Designing an antibody Fv against a bacterial auxin-binding protein

The target is an auxin-binding protein from Gammaproteobacteria, possibly a single domain of it. The site spans several strands and their neighbouring loops, and mixes charged, polar and hydrophobic side chains. Every structure and binding outcome described here is a computational prediction rather than a measurement.

Target sequence: MTANRIRDWLTGLALVLAVSTAQAATVQTQSTPSGLQIEMQSQLQPLTINQMHGWVISLTDTQGQAVNNADITVTGGMPTHDHGLATTPRITQQLGDGQYLLQGVRFHMPGLWQLELLIQIEETTYRAQVELNL

Starting antibody Fv: VH: QVQLVQSGAEVKKPGASVKVSCKGSGYTFTDYIIHWVRQAPGQRLEWIGEIWPAYGRTKYNQKFKGRVTLTVDISASTAYMELSSLRSEDTAVYYCARTDYDDGGSLFRIWGQGTLVTVSS VL: DVVMTQSPLSLPVTPGEPASISCRSSQSLVFSWRKIKLNWYLQKPGQSPQLLIYGASKRVSGVPDRFSGSGSGTDFTLKISRVEAEDVGVYYCMQDLFFPYTFGQGTKVEIK

The two are predicted to dock like this:
């Protein structure tokens, strides 16, 4: 029995335990009516309750082109509770390339949350939603 | 004791500017959006715009864009509304209002006492 | 802009009797299945406006239960089950879904 056989077993176990990397929460959805792809990426890592933070919202059309002329309103709530967001999120900056900075998000309770978007582009209104578990 | 206290009444001539102040107390000033609303004598309430002190983010009713400027002085916990190129139709009571954290920041829970601006020749 | 239309514009009432105020919007005020962006304010004589009802039907804490709101979509109603002398003033519906936020013309409730 060689020492290399014992090391091979321990090496295999170590690789299984290897990696926990923090990722920003990223969620994707599509609009109703069809026409927009929406990606939202949290600036708070990890997502924690009762911390005010921002999200980057990326809008692209069905051909993958950035959408820069949107007026975005965001609200949220818990489907299992009659509660909205604890704060008043607003778009504070247009970052270019179809990206928008949403500030003032705070989730005050653990559980299932919905974020709901109303997106106005000229005369067209699009709606979208995402779900988060905290 | 959340309060919004506005500056006093003003009388202006057509073409002048006015700057109304709104001092917040009893809360963290930067956490809440301040809205401005006016009411001409016998008329409906009219939304002018909003400012979020923490970010300096403004949104204006397009009816007033180009003539209205919303600003804040965070160190003084004070919001300002400046309206330029005044006309007689701008005679109104001007209110500031603070939102609530709950339900989207558009519920005007706390109001200032109002500031009468009179525009006359 | 979303046009808000109230009816009636003047509402003289006898104390103790009910009052009903209609509000119509030019566009649906449903943000989502749970959120309706229609609010009611009361402006008593010589006072700043005060929020009474939000989300079409939710009373602000401290508002008496004789006030009730109803409606969805474009048609909304504020009811006062028994009008009291302290209820006089101008009632405004207000939409907060689309910028700019807009108010109705107001309904002046007064004791006849």

The prefixes H: and L: mark the binder's heavy and light chains, and residues without a prefix belong to the target. Numbering runs sequentially along each chain. Each trial is built on and compared with the reference, the best design up to that point.

The first trial puts tyrosine in place of H:Arg57 in CDR-H2, with threonine in place of L:Ser32 and phenylalanine in place of L:Lys37 in CDR-L1. The arginine lies against Arg90 and Thr92 and hydrogen-bonds to the Ile91 backbone, the serine hydrogen-bonds to Glu116, and the lysine has no lasting contact. Our model estimates that these substitutions boost binding, and all three enter the reference. H:Tyr57 rests on Arg90, Ile91 and Thr92, L:Thr32 touches Glu116 without the hydrogen bond, and L:Phe37 meets Thr75. Removing a positive charge beside Arg90 plausibly helps, though the three effects cannot be separated.

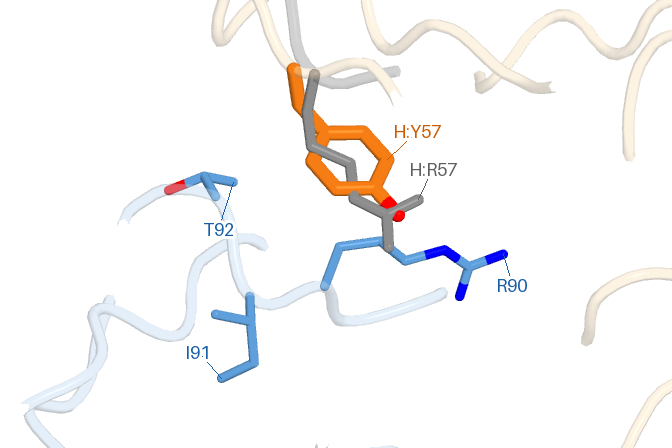
Tyrosine in place of H:Arg57 beside Arg90, Ile91 and Thr92, with the old side chain gray, the new one orange and target residues blue. Throughout, dashed lines are the polar contacts of just the one model drawn; the text counts only contacts that most of the models share.

The second trial tries valine in place of H:Tyr57 and glycine in place of L:Thr32, which touch the Arg90 to Thr92 stretch and Glu116 respectively. This variant is thought to leave the binder far less able to bind the target. It cannot be placed reliably, so its contacts are unknown. Both substitutions remove packing surface, and glycine may also loosen CDR-L1.

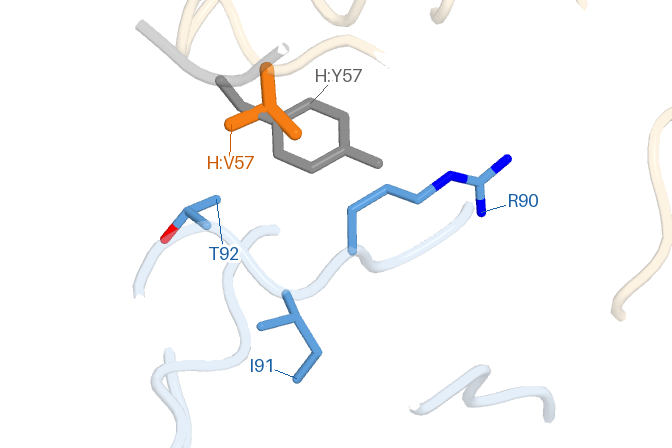
Valine in place of H:Tyr57, beside Arg90, Ile91 and Thr92.

The third trial restores arginine in place of H:Tyr57, next to Arg90, and puts phenylalanine in place of H:Tyr101, a CDR-H3 residue lying against Thr87 and Arg106. Once these substitutions are made, the binder is expected to grip far more loosely than the reference does. No dependable complex emerges. Renewed repulsion from Arg90 is a possible cause, but this trial cannot distinguish it from the loss of the H:Tyr101 hydroxyl.

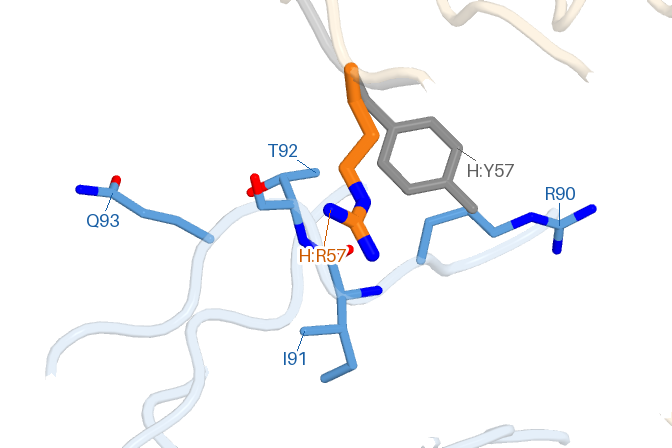
Arginine in place of H:Tyr57 near Arg90 to Gln93, overlaid on the reference pose.

The fourth trial puts asparagine in place of both H:Gly105, which grazes Thr88, and H:Ser106, which hydrogen-bonds to Arg90. Per the model, this probably does not alter affinity much, and the reference stays. Each asparagine keeps its predecessor's contact, suggesting that this part of CDR-H3 accepts somewhat larger polar residues without profiting from them.

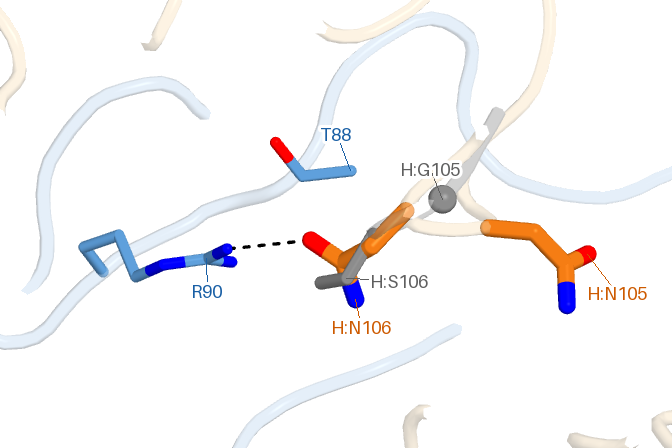
Asparagines in place of H:Gly105 and H:Ser106, with Thr88 and Arg90.

The fifth trial combines arginine in place of H:Tyr57, serine in place of L:Thr32 and glycine in place of L:Arg34. The tyrosine covers Arg90 to Thr92 and the threonine touches Glu116, while L:Arg34 has no stable partner in the reference. The variant is predicted to engage the target far less strongly than the reference does. Its placement is uncertain, so charge repulsion at Arg90 and a floppier CDR-L1 are only inferences.

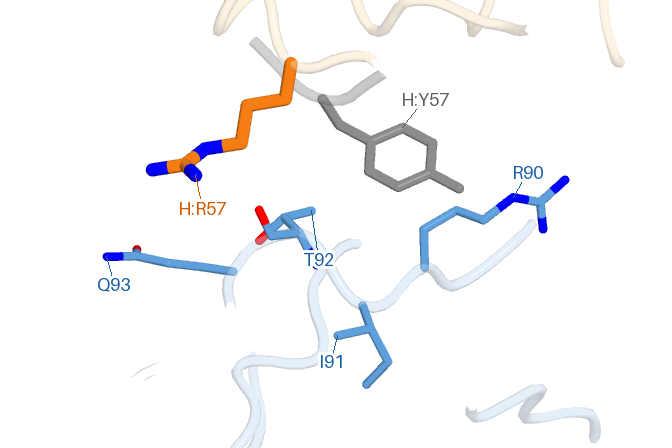
Arginine in place of H:Tyr57, superimposed on the reference pose beside Arg90 to Gln93.

The sixth trial puts tyrosine in place of H:Ile33, a CDR-H1 residue pressed against Arg90, and glutamine in place of the unengaged L:Arg34. Our model estimates that the pair greatly diminishes binding. There is no trustworthy structure to explain why, although a tyrosine ring may be too bulky for the crowded space around Arg90.

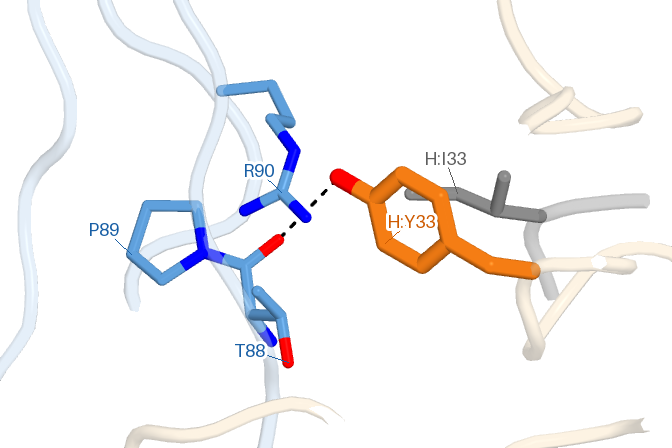
Tyrosine in place of H:Ile33, with Thr88, Pro89 and Arg90.

The seventh trial stays within CDR-L1, with aspartate in place of L:Val30, arginine in place of L:Thr32 and glutamine in place of L:Arg34. The valine brushes Arg127, the threonine touches Glu116, and L:Arg34 holds nothing consistently. This variant is thought to leave the binder less able to bind. L:Arg32 nevertheless forms a salt bridge with Glu116 and a hydrogen bond to Gln129, while L:Asp30 only skims Arg127 and L:Gln34 stays free. These contacts do not explain the decline.

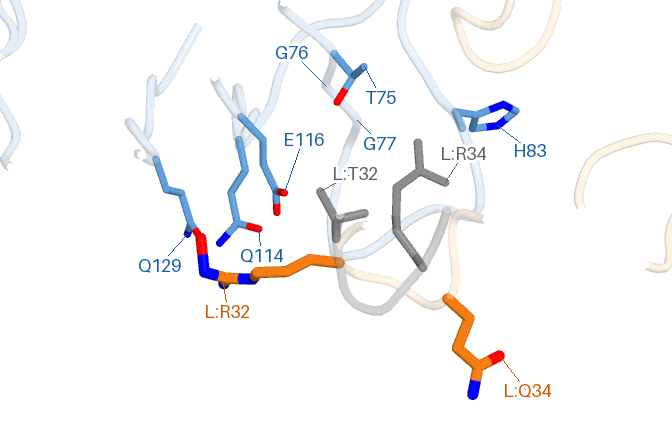
Arginine in place of L:Thr32 and glutamine in place of L:Arg34, with Thr75, His83, Glu116 and Gln129.

The eighth trial pairs arginine in place of H:Tyr57, on the Arg90 to Thr92 stretch, with glycine in place of the partnerless L:Arg34. With both made, the binder is expected to hold the target far more loosely than the reference does. The binding geometry is unresolved. Since L:Thr32 is retained here, the fifth trial's serine is not needed for a large predicted loss.

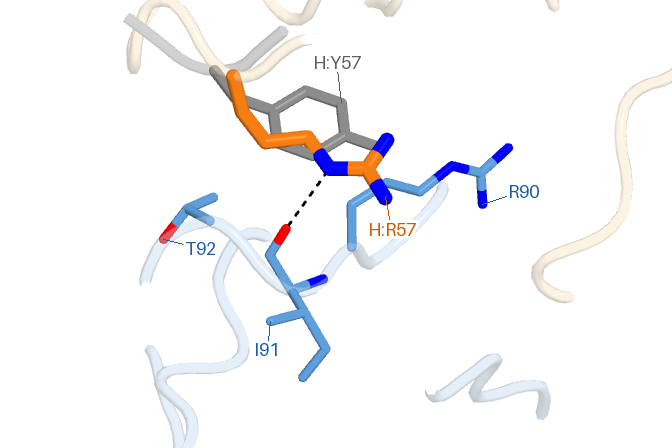
Arginine in place of H:Tyr57, with Arg90, Ile91 and Thr92.

The ninth trial puts lysine in place of H:Tyr57, serine in place of H:Thr99 and phenylalanine in place of H:Tyr101. H:Tyr57 lies along Arg90, while in CDR-H3 the threonine just reaches Thr88 and H:Tyr101 meets Thr87 and Arg106. Per the model, the combination probably lowers affinity sharply. No contacts can be read with confidence, but lysine, like arginine, would bring a positive charge close to Arg90.

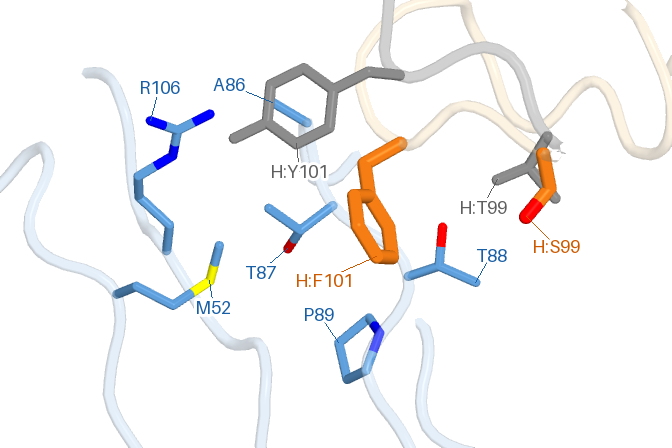
Phenylalanine in place of H:Tyr101 and serine in place of H:Thr99, overlaid on the reference pose near Thr87, Thr88 and Arg106.

The tenth trial has phenylalanine in place of H:Tyr101, methionine in place of L:Phe31 and asparagine in place of L:Phe98. H:Tyr101 touches Thr87 and Arg106. L:Phe31 spreads over Thr75, Glu116, Leu117, Leu118 and Arg127, and L:Phe98 in CDR-L3 meets Leu118 and Gln120. The variant is predicted to engage about as strongly as the reference, which is kept. H:Phe101 sits on Ala86 and Thr87, L:Met31 retains Thr75, Glu116 and Leu118, and L:Asn98 disengages. Unless the effects cancel, the hydroxyl and both light-chain rings seem dispensable, which points to H:Arg57 as the third trial's main liability.

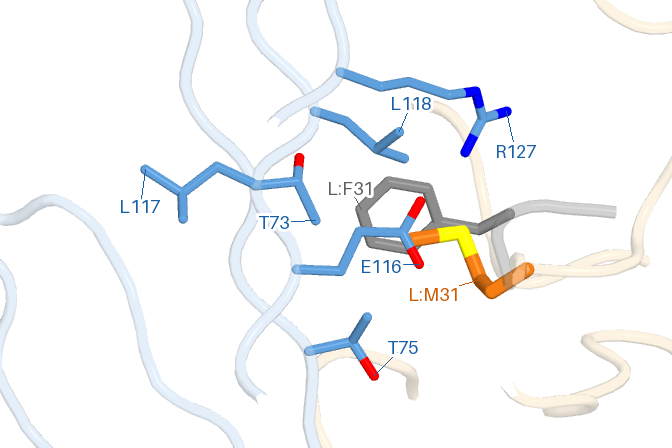
Methionine in place of L:Phe31, with Thr75, Glu116, Leu118 and Arg127.

The eleventh trial puts valine in place of H:Tyr57, which spans Arg90 to Thr92, and leucine in place of L:Phe98, which touches Leu118 and Gln120. Our model estimates that this weakens binding severely. H:Val57 reaches only Thr92, L:Leu98 scarcely meets Leu118, and H:Ser106 loses its hydrogen bond to Arg90. Because L:Phe98 appears replaceable in the tenth trial, valine is the likelier cause. Being uncharged is apparently not enough at that position without the reach to cover Arg90.

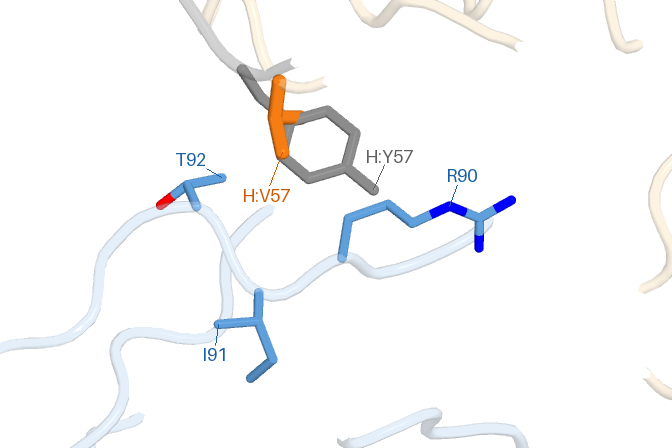
Valine in place of H:Tyr57, with Arg90, Ile91 and Thr92.

The twelfth trial has serine in place of H:Thr99, which grazes Thr88, and aspartate in place of L:Tyr101, a CDR-L3 residue hydrogen-bonded to Arg90. This variant is thought to leave the binder about as able to bind, and it is not carried forward. Neither new residue keeps a contact, but H:Asp103 now meets Leu85 and the H:Gly105 backbone bonds to Arg90, which may compensate.

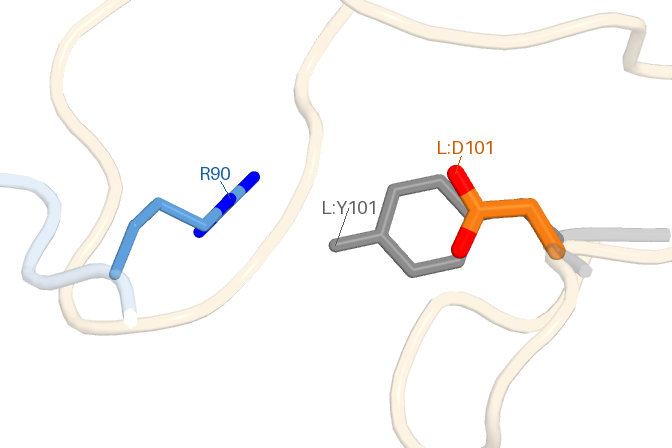
Aspartate in place of L:Tyr101, with Arg90.

The thirteenth trial puts arginine in place of H:Tyr57, leucine in place of L:Thr32 and serine in place of L:Arg34. The first two positions face Arg90 and Glu116, and the third has no settled contact. Once these changes are made, the binder is expected to grip far more loosely than the reference does. Its position on the target is unclear, but the loss fits the other variants that return a positive charge to H:57.

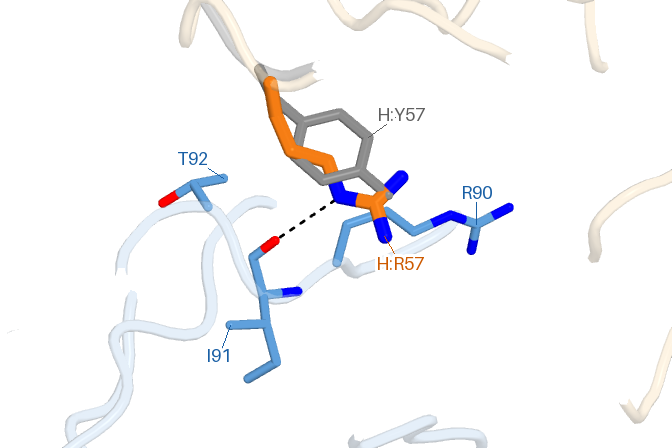
Arginine in place of H:Tyr57, beside Arg90, Ile91 and Thr92.

The fourteenth trial puts proline in place of L:Val30, which brushes Arg127, and glycine in place of L:Phe31, which covers the strand surface around Thr75, Glu116 and Leu118. Per the model, the pair probably boosts affinity, and this variant becomes the reference. L:Pro30 rests on Thr125, and L:Gly31 keeps only the backbone hydrogen bond to Arg127. L:Thr32 now touches Thr75 and Leu118, L:Arg34 gains a salt bridge with Asp82 and a bond to the His83 backbone, and H:Asp103 bonds to the Leu85 backbone, while CDR-H2 gives up a little packing. Proline restricts the backbone and glycine permits unusual turns, so together they may reshape CDR-L1 and let its other residues settle closer.

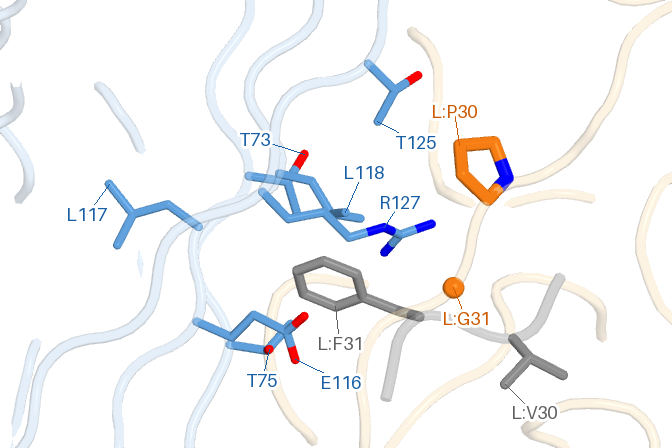
Proline in place of L:Val30 and glycine in place of L:Phe31, with Thr75, Glu116, Leu118, Thr125 and Arg127.

The fifteenth trial has serine in place of H:Tyr55, glutamate in place of L:Thr32 and glutamine in place of L:Arg34. The CDR-H2 tyrosine lies against Met52, Gln103 and Gly104, the threonine hydrogen-bonds to Thr75 beside Glu116, and the arginine holds the His81 to His83 loop. The variant is predicted to engage far less strongly than the reference does. No reliable arrangement is found, but lost aromatic packing, repulsion from Glu116 and the missing Asp82 salt bridge could each contribute.

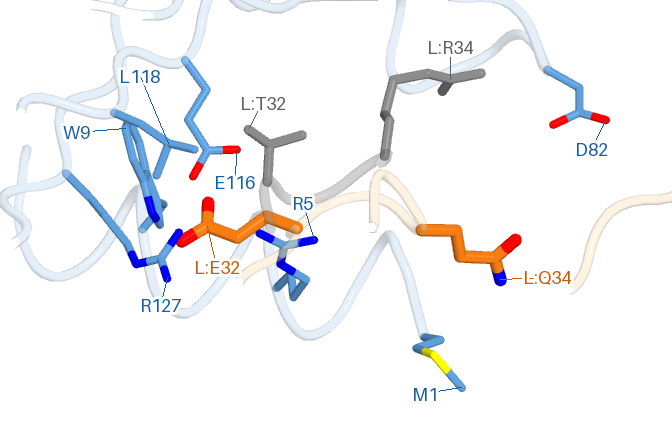
Glutamate in place of L:Thr32 and glutamine in place of L:Arg34, overlaid on the reference pose with Asp82, Glu116, Leu118 and Arg127.

The sixteenth trial puts phenylalanine in place of L:Trp33 and glycine in place of L:Arg34. The tryptophan touches Gly77 and Gln114 and hydrogen-bonds to Glu116, and the arginine pairs with Asp82. Our model estimates that these substitutions diminish binding. L:Phe33 meets Gly76 and Gln114 but not Glu116, L:Gly34 has no partner, and CDR-H3 loses hydrogen bonds to Leu85 and Arg90. L:Lys58 picks up Asp82, apparently without making up for the lost polar contacts.

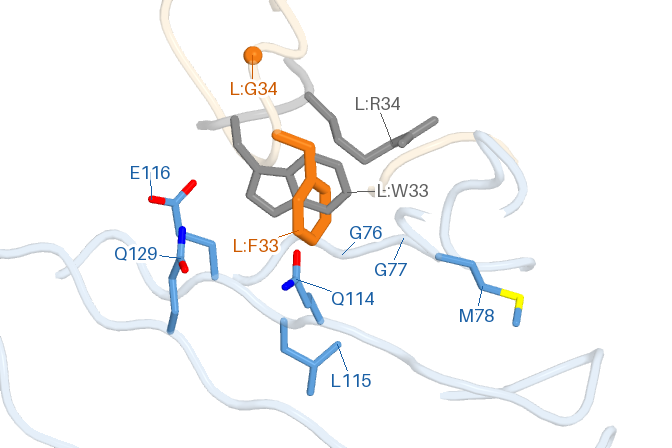
Phenylalanine in place of L:Trp33 and glycine in place of L:Arg34, with Gly76, Gly77, Gln114 and Glu116.

The best design overall is that of the fourteenth trial, which differs from the start by H:Tyr57, L:Pro30, L:Gly31, L:Thr32 and L:Phe37. It is predicted to bind far better than the starting Fv, with moderate confidence in the modelled interface.

Final design: VH: QVQLVQSGAEVKKPGASVKVSCKGSGYTFTDYIIHWVRQAPGQRLEWIGEIWPAYGYTKYNQKFKGRVTLTVDISASTAYMELSSLRSEDTAVYYCARTDYDDGGSLFRIWGQGTLVTVSS VL: DVVMTQSPLSLPVTPGEPASISCRSSQSLPGTWRKIFLNWYLQKPGQSPQLLIYGASKRVSGVPDRFSGSGSGTDFTLKISRVEAEDVGVYYCMQDLFFPYTFGQGTKVEIK

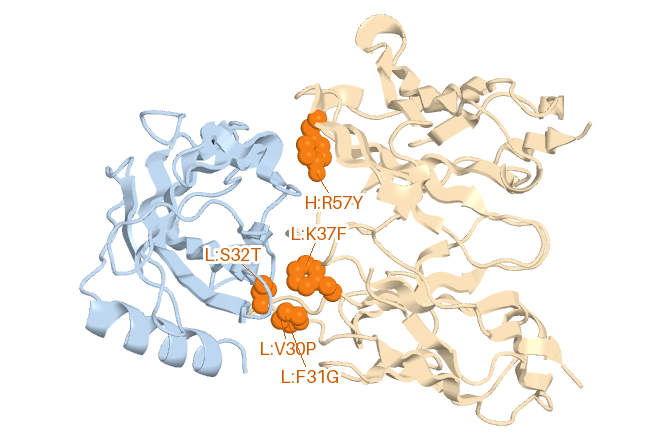
The whole final complex, with the target pale blue, the binder pale orange and side chains that differ from the start as orange spheres.

The predictions favor a binder that surrounds Arg90, with a salt bridge from H:Glu50, packing from H:Ile33, H:Trp52 and H:Tyr57, and hydrogen bonds from CDR-H3. The most consistent preference is for an uncharged aromatic side chain at H:57. Every variant replacing that tyrosine with arginine, lysine or valine is predicted to bind far worse, although each carries other substitutions too.

On the light chain, the predictions favor proline and glycine together at L:30 and L:31, a small polar threonine at L:32 against Thr75, a tryptophan at L:33 that can hydrogen-bond to Glu116, and an arginine at L:34 that reaches Asp82. H:99, H:101, H:105, H:106, L:98 and L:101 appear more tolerant. On the evidence of combined substitutions, it is prudent to avoid extra bulk at H:33, loss of the ring at H:55 and either charge at L:32. The fit of CDR-L1 as a whole seems to matter more than adding a salt bridge or keeping a large side chain for its contacts alone.